The target was a dinitrogenase iron-molybdenum cofactor biosynthesis domain-containing protein from Spirochaetota, possibly a single domain of it.

Target sequence (residues cited without a prefix): MIRAIATDDKLTVSKVFGRARYFAIFKGDDSEPTFLEGTYAAEHGAGTGAAALLAGQGVQEAIGPEFGPKAQEALIQVGIALTIAKAGTSFAELVQR

Starting antibody Fv (heavy chain H: and light chain L:, each numbered sequentially): VH: EVQLQQSGAELVRPGALVKLSCKASGFGRFSRKIHWVKQRPEQGLELIGWISLGSGKTIYDPKFQDKASITADTSSNTAYLQLSSLTSEDTAVYYCARSNVYELAYWGQGTTLTVSS VL: DIKMTQSPSSMSASLGESVTITCKASRDIDNYLSWYQQKPWKSPKTLIYYATTLADGVPSRFSGSGSGQDYSLTISSLESDDTATYYCLQRFSKLGTFGSGTKLELK

A model of the two together, with the target as the first chain:
């Protein structure tokens, strides 16, 4: 029900998940996201940090273009489903899928 | 492809009640809101409220709170707008529109309601 | 309760000119603003969303600008097909609010 899309520009899917500048959080029935600042500036563990951030928001599905092995493991560990979407795909297209 | 098909024109008397429908087709990964919009002749657009087809949650503009009732049938992806205690001020075209992330992306064709004494 | 002040209410312009339509919100709406075109007897069509992003299939002579409380739609190289009423919509609030509209006619 709560979903996150990794993004660098608040309009399209980011180039990578763990280094995304923002996460767009879609709660329940709302099609209008709120934005969290991502863990893009972390010196290490950006993907693990992103997974923890999203888990703290109650996110159930993470949508991103590429999940590195550490990010994938962290997301699975916290019970967040992964969905791959091509980098640059617009939010408008994604919410119609 | 997402499409919104609205019910046909209505001619009703003052004090009556009318129920307009909006059938959405297409599927998405996110819950979708159906908005109802009023446009009186030669006037601008007014948001009445919306319903989520997923949860049934509704939000109304306070100005329409005692006038309008928005419901949905999730099995048929149909939203309804019920208008009560009709007056000449309710004569308008009523649109349904489906929101997308930042916009009202899909619009029905509109239903003309005429309240005639 | 967010008020949208749209201006002008109407205007005339010549083919090939540029026009600018403005919307001012009663508070910061963080770029949650979209612009719509409505032709007579037709449903509205999205031109711009998120203040500056051009909707698919919309000519680039339409552009959006602004931030905070102040937003503008600019239409350059006006064509006769641009005769329409234009609306802004804020969706920062749960419901949203339309501007009052701007009727544009080509001379």
């Amino acid at each position: 029900m709560i979903r996150a899309i990794a993004t660098d520009d608040k309009l399209t899917v980011s180039k990578v998940f763990g280094r995304a500048r923002y996460f767009a959080i879609f709660k329940g029935d709302d099609s209008e996201p709120t934005f969290l600042e991502g863990t893009y500036a972390a010196e290490h563990g950006a993907g693990t940090g992103a997974a923890a951030l999203l888990a703290g928001q109650g996110v159930q599905e993470a949508i991103g273009p590429e999940f590195g092995p550490k990010a994938q493991e962290a997301l699975i560990q916290v019970g967040i489903a992964l969905t791959i979407a091509k980098a640059g795909t617009s939010f408008a297209e994604l919410v119609q899928r | 492809e997402v499409q919104l098909q609205q019910s046909g024109a209505e001619l009703v008397r003052p004090g009556a009640l009318v129920k307009l429908s909006c059938k959405a087709s297409g599927f998405g990964r996110f819950s979708r809101k159906i908005h109802w919009v009023k446009q009186r002749p030669e006037q601008g657009l007014e948001l009445i409220g919306w319903i989520s087809l997923g949860s049934g949650k509704t939000i109304y503009d306070p100005k329409f709170q005692d006038k309008a009732s928005i419901t949905a049938d999730t099995s048929s992806n149909t939203a309804y707008l019920q208008l009560s205690s009709l007056t000449s001020e309710d004569t308008a075209v009523y649109y349904c529109a489906r929101s997308n992330v930042y916009e009202l992306a899909y619009w029905g064709q509109g239903t003309t309601l005429t309240v005639s004494s | 309760d967010i008020k949208m002040t749209q201006s002008p209410s109407s205007m005339s312009a010549s083919l090939g000119e540029s026009v600018t339509i403005t919307c001012k919100a009663s508070r910061d709406i963080d770029n949650y603003l979209s612009w719509y075109q409505q032709k007579p007897w037709k449903s509205p069509k999205t031109l711009i969303y998120y203040a500056t992003t051009l909707a698919d299939g919309v000519p680039s002579r339409f552009s959006g600008s602004g931030s905070g409380q102040d937003y503008s739609l600019t239409i350059s190289s006006l064509e006769s097909d641009d005769t329409a009423t234009y609306y802004c919509l804020q969706r920062f609030s749960k419901l949203g609010t339309f501007g009052s509209g701007t009727k544009l006619e080509l001379k």

All structures and binding effects described here were predicted by computation, not measured.

## Variant 1: H:Arg29 and H:Tyr102

With the starting design as the reference, the first variant had glutamine in place of H:Arg29 and tryptophan in place of H:Tyr102. The arginine, in CDR-H1, formed a salt bridge with the target's Glu61, lay against Arg97, and made backbone hydrogen bonds to Arg3 and Arg97. The tyrosine, in CDR-H3, rested on Leu11 and hydrogen-bonded to the Lys10 backbone.

Predicted affinity fell sharply, and the complex could not be modelled reliably. Glutamine has no charge and tryptophan no hydroxyl, so either change may have removed a useful polar contact.

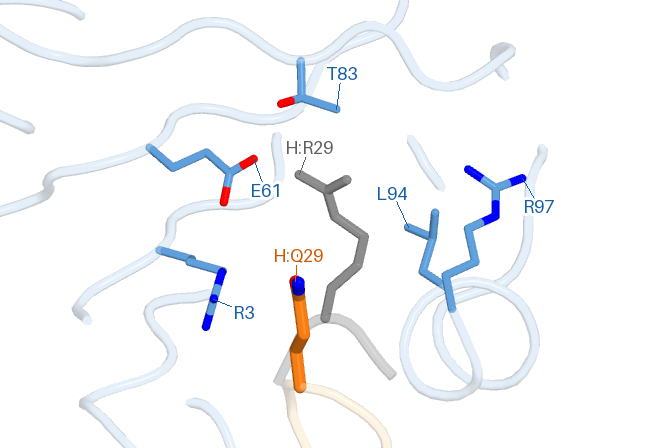
Glutamine in place of H:Arg29 near Arg3, Glu61 and Arg97, with the old side chain gray, the new one orange and target residues blue. The close-ups each come from a single predicted structure, whose polar contacts are dashed; a bond that most other predictions lack is treated as absent in the text.

## Variant 2: H:Phe27 and L:Tyr49

Glutamine was put in place of H:Phe27 in CDR-H1, and glutamate in place of the framework residue L:Tyr49. The old rings only grazed Gln96 and Leu11, respectively.

The pair was predicted to impair binding. The glutamine brushed Gln96 and Arg97, while the glutamate made no lasting target contact. Such small differences explained little, although the rings may have supported neighboring loops.

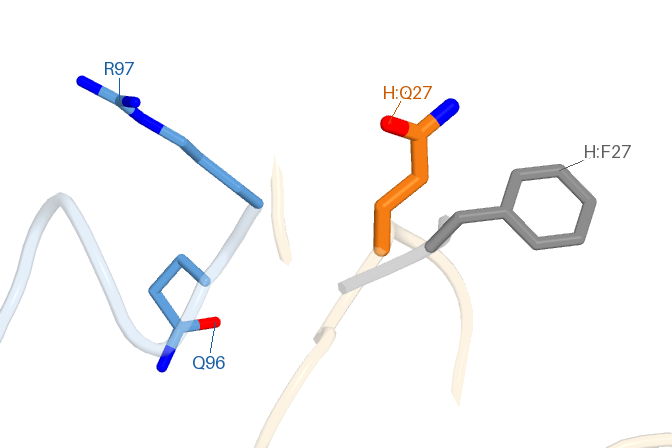
Glutamine in place of H:Phe27, with Gln96 and Arg97.

## Variant 3: H:Ser31 and H:Asn100

This variant carried asparagine in place of H:Ser31, which lightly touched Asp29 from CDR-H1, and glycine in place of H:Asn100, which lay against the helical Ala92 from CDR-H3.

Predicted affinity was essentially unchanged. H:Asn31 settled against the target's Ser31 and Val95, whereas the glycine only skimmed Ser31. Contact gained by one loop may have offset contact lost by the other.

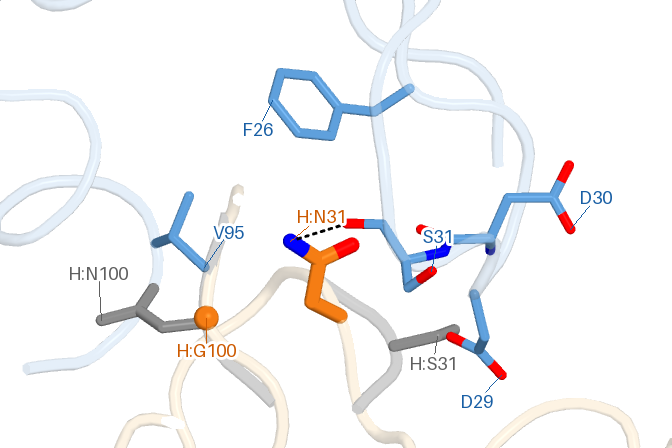
Asparagine in place of H:Ser31 and glycine in place of H:Asn100, with the old binder laid onto the new pose near Asp29, Ser31 and Val95.

## Variant 4: H:Asn100 and L:Arg91

Threonine was introduced in place of both H:Asn100, the neighbor of Ala92, and L:Arg91, a CDR-L3 residue that lay against Glu32 and formed a salt bridge with it.

The result was a predicted gain, and the variant became the reference with both threonines. H:Thr100 packed against Val95 and Gln96, and its backbone hydrogen-bonded to the target's Ser31. L:Thr91 stayed against Glu32, now through a hydrogen bond. Nearby, H:Ser31 reached Val95, L:Tyr32 reached Glu32, and H:Tyr102 took over from H:Val101 against Pro33. The compact side chains may have let the loops seat better, but their contributions could not be separated.

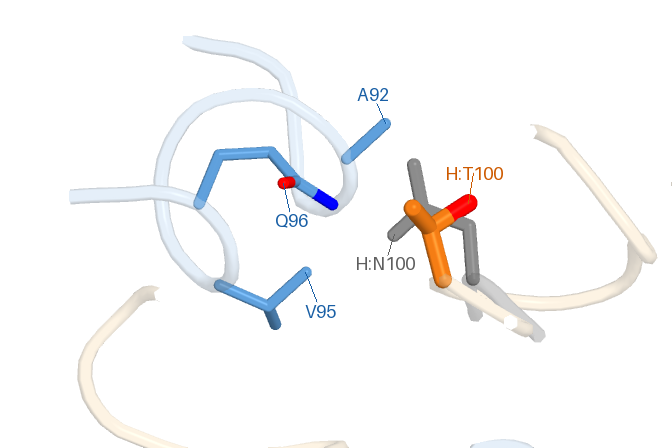
Threonine in place of H:Asn100, with Ala92, Val95 and Gln96.

## Variant 5: H:Arg29 and H:Arg98

Glutamine in place of H:Arg29 was now paired with tyrosine in place of H:Arg98. The first arginine bridged to Glu61 and bonded to the backbone at Val95 and Arg97, though it also sat near the like charge of Arg3. The second hydrogen-bonded to Gln96 from CDR-H3.

Predicted affinity fell. The glutamine made only glancing contact with Arg3 and Arg97, and the tyrosine with Val95 and Gln96. L:Thr91 also lost its hydrogen bond to Glu32. New backbone bonds from H:Gly28 and H:Tyr102 apparently did not make up for these combined losses.

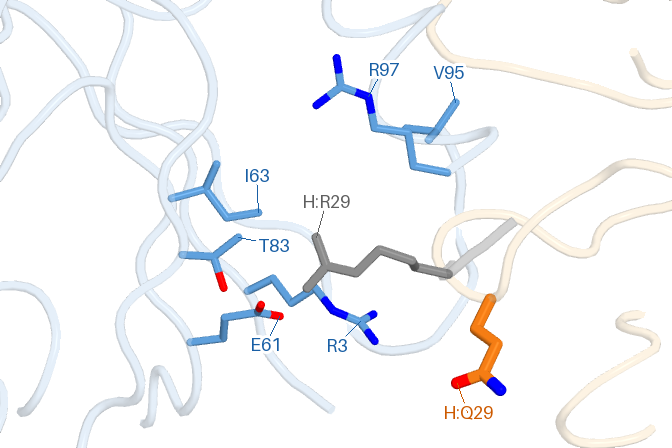
Glutamine in place of H:Arg29, with Arg3, Glu61, Val95 and Arg97.

## Variant 6: H:Arg32

The only change was glutamine in place of H:Arg32, a CDR-H1 residue in faint contact with Asp29.

A large predicted loss followed, with no dependable model of the complex. So faint a contact could not account for it. The arginine may have shaped its loop, or provided longer-range attraction to the acidic target loop containing Asp29, Asp30 and Glu32.

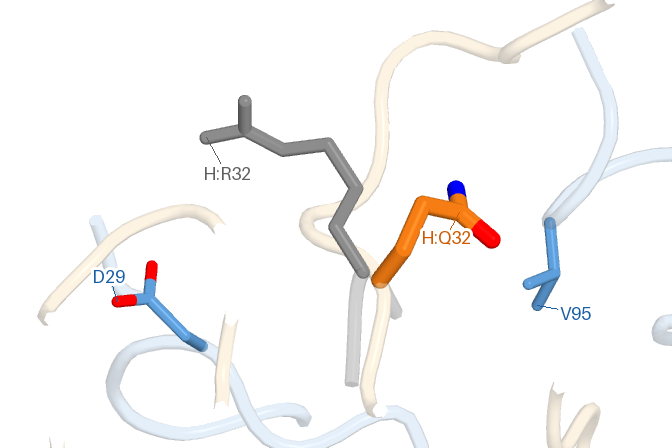
Glutamine in place of H:Arg32, with Asp29 and Val95.

## Variant 7: H:Tyr106

Glycine was tested in place of H:Tyr106, whose ring lay against Gln96 at the end of CDR-H3.

This was predicted to impair binding severely, and the binder's position on the target became uncertain. Glycine removes the whole side chain and frees the backbone, so it probably cost support for the loop as well as the Gln96 contact.

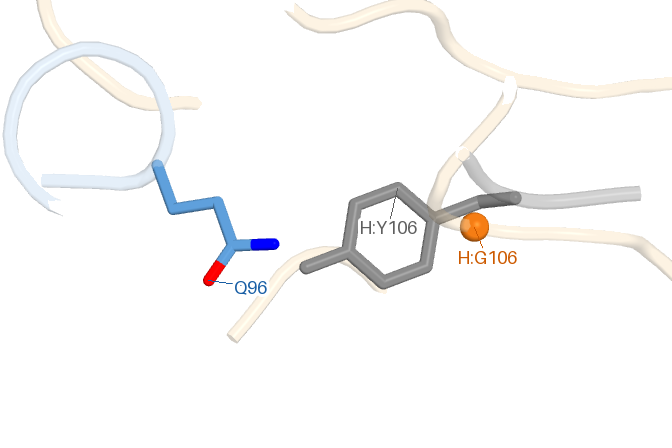
Glycine in place of H:Tyr106, with Gln96.

## Variant 8: H:Phe30 and H:Ser31

Adjacent CDR-H1 positions received tryptophan in place of H:Phe30 and isoleucine in place of H:Ser31. The phenylalanine packed against Arg3, Phe26 and Val95. The serine touched Val95 and hydrogen-bonded to the target's Ser31.

Predicted affinity rose, and both changes passed into the reference. Tryptophan kept the old contacts and extended to the strand residues Ile5 and Ile63. Isoleucine covered Phe26, Asp30, Ser31 and Val95, while its backbone bonded to Asp29. Together they probably buried more of the hydrophobic patch between the target's strands and helix, outweighing a lost hydrogen bond from H:Ser99 to Ser31.

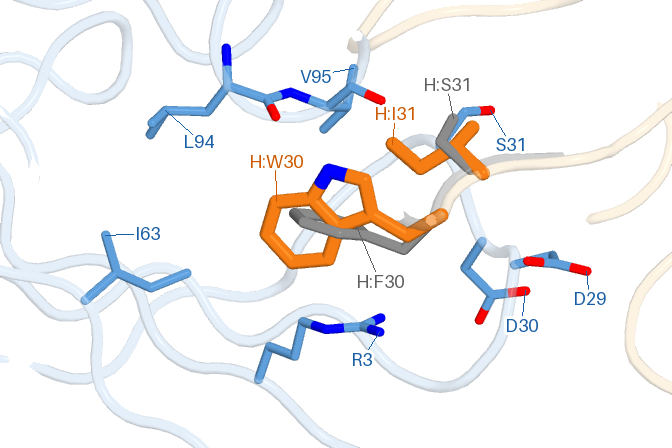
Tryptophan in place of H:Phe30 and isoleucine in place of H:Ser31, with Arg3, Asp29, Ser31, Ile63 and Val95.

## Variant 9: L:Tyr32

In CDR-L1, arginine was put in place of L:Tyr32, which lay against Glu32 and hydrogen-bonded to the Pro33 backbone.

The change was predicted to improve binding and was carried forward. Arginine preserved both interactions and added a salt bridge to Glu32. Its long, positively charged side chain could donate a hydrogen bond as tyrosine had while also complementing the carboxylate, the likely source of the gain.

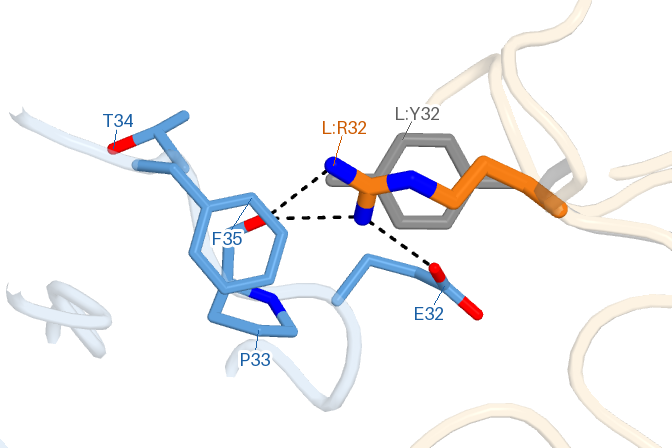
Arginine in place of L:Tyr32, with Glu32, Pro33 and Phe35.

## Variant 10: H:Tyr102 and L:Lys94

Alanine in place of H:Tyr102 was combined with serine in place of L:Lys94. The tyrosine contacted Leu11 and Pro33 and hydrogen-bonded to the backbone at Lys10 and Ser31. The lysine, in CDR-L3, had no persistent target contact.

Predicted affinity dropped steeply, and no reliable binding geometry emerged. Loss of the tyrosine was the likelier cause, although neither change was tested alone. Together with the tryptophan in variant 1, this suggested a need for tyrosine's particular shape and hydroxyl.

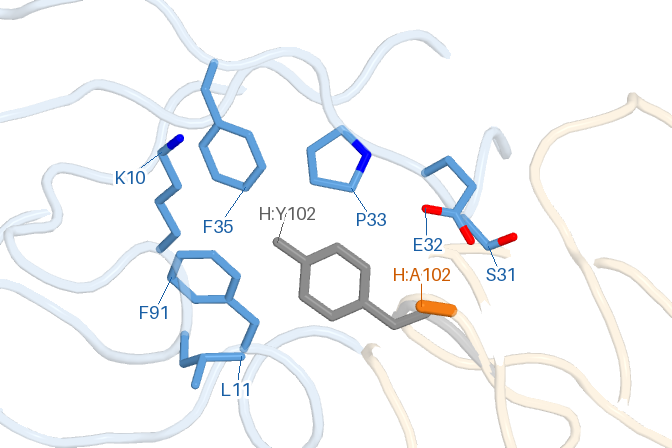
Alanine in place of H:Tyr102, with Lys10, Leu11, Ser31 and Pro33.

## Variant 11: H:Thr100 and L:Arg32

This variant had glycine in place of H:Thr100, by now only loosely touching Ser31, Ala92 and Val95, and tyrosine in place of L:Arg32, which bonded to Glu32 and Pro33.

The predicted loss was large. Tyrosine merely brushed Pro33 and Phe35, and glycine brushed Val95 and Gln96. H:Gly28 and H:Trp30 gained backbone bonds, but H:Ile31 came away from Phe26, Asp30 and Ser31. Losing the salt bridge probably contributed, as variant 9 implied. Glycine had been tolerated in variant 3, leaving its share unclear.

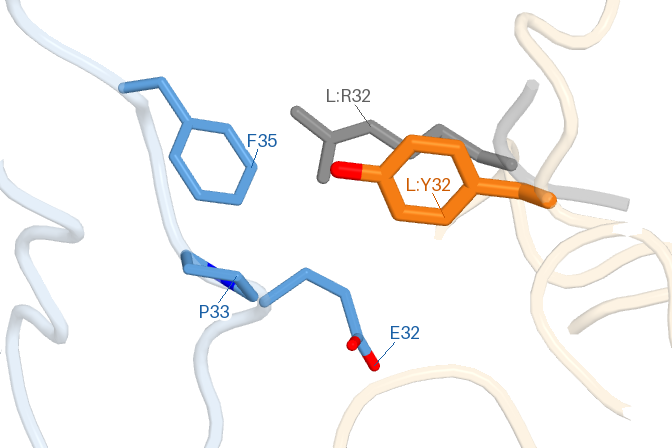
Tyrosine in place of L:Arg32, with Glu32, Pro33 and Phe35.

## Variant 12: H:Ile31 and L:Arg32

Lysine was introduced in place of H:Ile31, which covered Phe26, Asp30, Ser31 and Val95. Histidine was introduced in place of L:Arg32, the partner of Glu32 and Pro33.

Predicted affinity fell far below that of the reference. Lysine kept the backbone bond to Asp29 and lay against that residue, leaving the hydrophobic patch, while H:Trp30 lost Ile5. Histidine, shorter than arginine and mostly uncharged, made no stable target contact. Both sites were probably weakened.

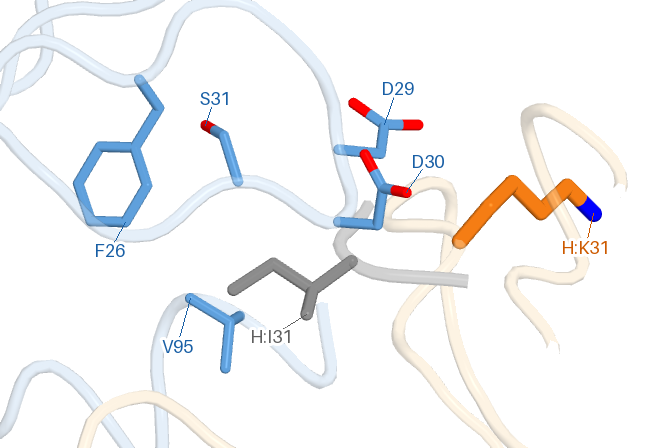
Lysine in place of H:Ile31, with Phe26, Asp29, Asp30, Ser31 and Val95.

## Variant 13: H:Ser55

Asparagine was tested in place of H:Ser55, a CDR-H2 residue that just reached Asp29.

Predicted binding stayed about level, and the reference was retained. The asparagine did not consistently touch the target, suggesting that this peripheral exchange of small polar residues had little at stake.

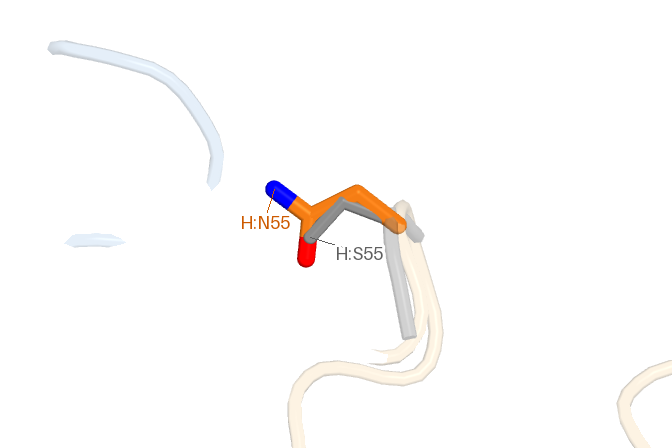
Asparagine in place of H:Ser55, with no target residue near enough to be drawn.

## Variant 14: H:Ile31 and H:Leu53

The changes were phenylalanine in place of H:Ile31, on the patch around Phe26 and Val95, and lysine in place of H:Leu53, which grazed Asp29 from CDR-H2.

There was no clear predicted gain or loss, so neither was kept. Phenylalanine covered the same residues as isoleucine but lacked its backbone bond to Asp29, and lysine still only grazed Asp29. Hydrogen bonds around the target's Ser31 rearranged. Either hydrophobic side chain appeared able to serve at H:31.

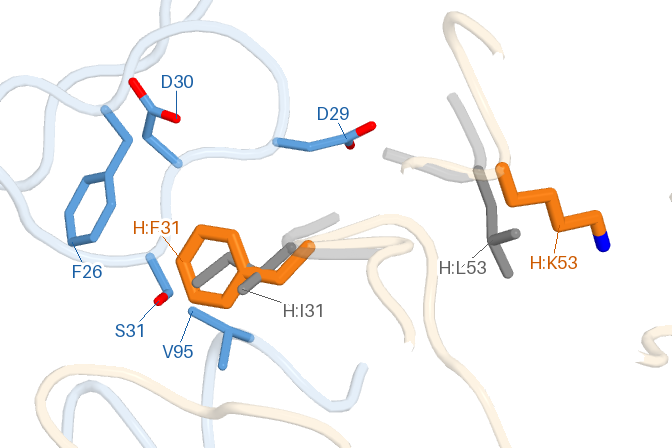
Phenylalanine in place of H:Ile31 and lysine in place of H:Leu53, with Phe26, Asp29, Asp30, Ser31 and Val95.

## Variant 15: H:Arg29 and H:Ser99

Tyrosine was put in place of H:Arg29, which bonded to Glu61 and the Arg97 backbone while lying close to Arg3. Asparagine was put in place of H:Ser99, a CDR-H3 residue in marginal contact with Ser31.

Predicted affinity held roughly steady, and the reference stood. Tyrosine packed against Arg3 and Arg97, and asparagine hydrogen-bonded to Ser31. H:Thr100 gained contact with the helix, while H:Ile31 lost Phe26 and Asp30. The Glu61 salt bridge was thus dispensable in this combination, perhaps because the ring offered packing without charge repulsion.

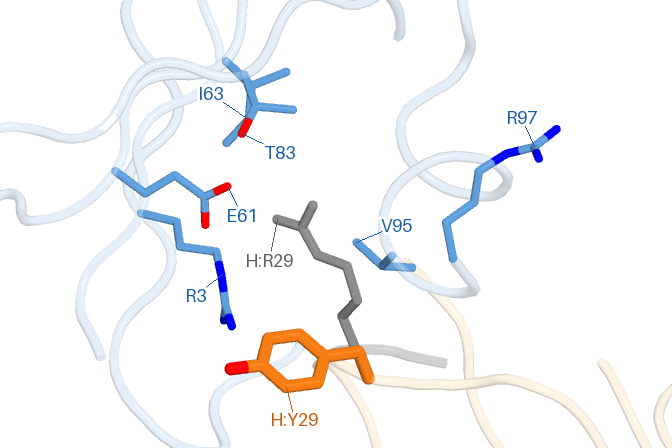
Tyrosine in place of H:Arg29, with Arg3, Glu61 and Arg97.

## Variant 16: L:Thr53 and L:Thr91

This variant carried tryptophan in place of L:Thr53, which skimmed Leu11 from CDR-L2, and arginine in place of L:Thr91, which touched and hydrogen-bonded to Glu32.

The pair was predicted to impair binding greatly. Tryptophan packed against Leu11 and Thr12, and arginine regained its salt bridge to Glu32. However, L:Arg32 lost its packing against Glu32, and H:Ile31 lost Asp30. The arginines may have crowded each other at the same glutamate, though the bulky tryptophan could also have been responsible.

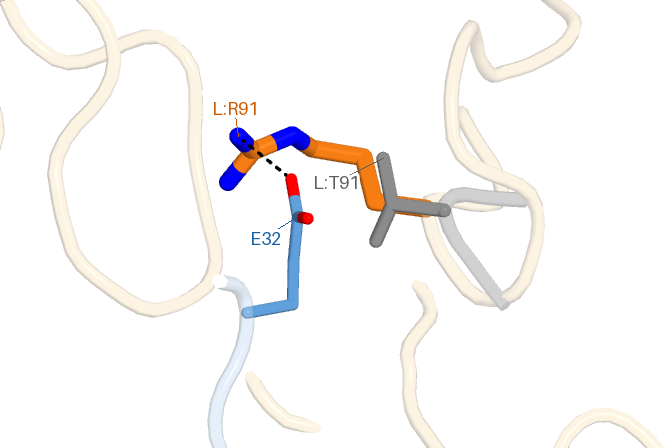
Arginine in place of L:Thr91, with Glu32.

## Variant 17: H:Tyr106

Histidine was tested in place of H:Tyr106, which in this reference touched Gln96 only lightly.

Predicted affinity fell. Histidine made the same light contact, but H:Val101 lost Val95, and the backbone bonds from H:Tyr102 to Ser31 and from H:Arg32 to Asp29 disappeared. As with glycine, the effect suggested that tyrosine helped to position the binding loops.

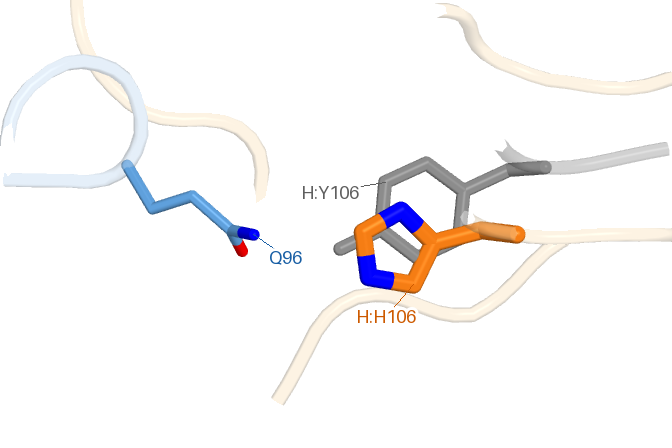
Histidine in place of H:Tyr106, with Gln96.

## The resulting design

Variant 9 was the best design overall, with a large predicted gain over the start and a confidently modelled interface. It had tryptophan in place of H:Phe30, isoleucine in place of H:Ser31, threonine in place of both H:Asn100 and L:Arg91, and arginine in place of L:Tyr32.

Final sequence: VH: EVQLQQSGAELVRPGALVKLSCKASGFGRWIRKIHWVKQRPEQGLELIGWISLGSGKTIYDPKFQDKASITADTSSNTAYLQLSSLTSEDTAVYYCARSTVYELAYWGQGTTLTVSS VL: DIKMTQSPSSMSASLGESVTITCKASRDIDNRLSWYQQKPWKSPKTLIYYATTLADGVPSRFSGSGSGQDYSLTISSLESDDTATYYCLQTFSKLGTFGSGTKLELK

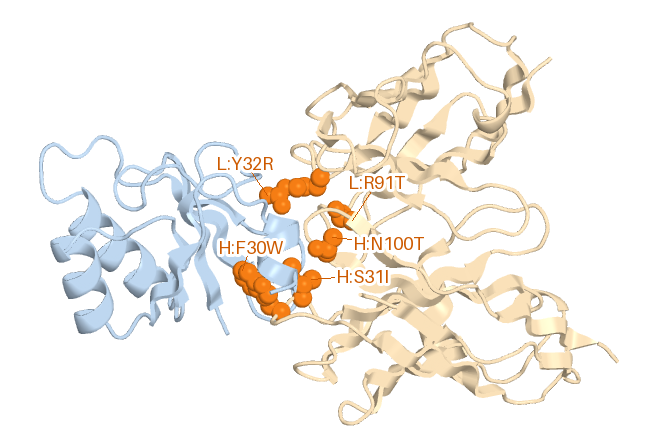
The whole final complex, with the target pale blue, the binder pale orange and side chains that differ from the start as orange spheres.

## What the target wants from a binder

The predictions favored hydrophobic coverage of the patch formed by Ile5, Phe26, Ile63, Phe91, Leu94 and Val95. This came from tryptophan at H:30, isoleucine or phenylalanine at H:31, and valine at H:101. Tyrosines at H:102 and L:50 covered the Lys10–Leu11 loop.

The acidic loop favored well-placed hydrogen bond donors and positive charge. Asp29 bonded to H:Ser52 and to the CDR-H1 and CDR-H2 backbones, while Glu32 was best served by arginine at L:32 beside a small threonine at L:91. Along the helix, the preferred design had threonine at H:100 and H:Arg98 bonding to Gln96. At H:29, arginine paired with Glu61, although tyrosine was tolerated alongside asparagine at H:99.

The clearest changes to avoid were replacements of H:Arg32 and H:Tyr106, each of which lowered predicted affinity on its own despite modest direct contact. Evidence from paired changes also argued against replacing H:Tyr102 or L:Arg32, removing the rings at H:27 and L:49 together, or introducing glutamine at H:29, lysine at H:31, or arginine at L:91 with tryptophan at L:53.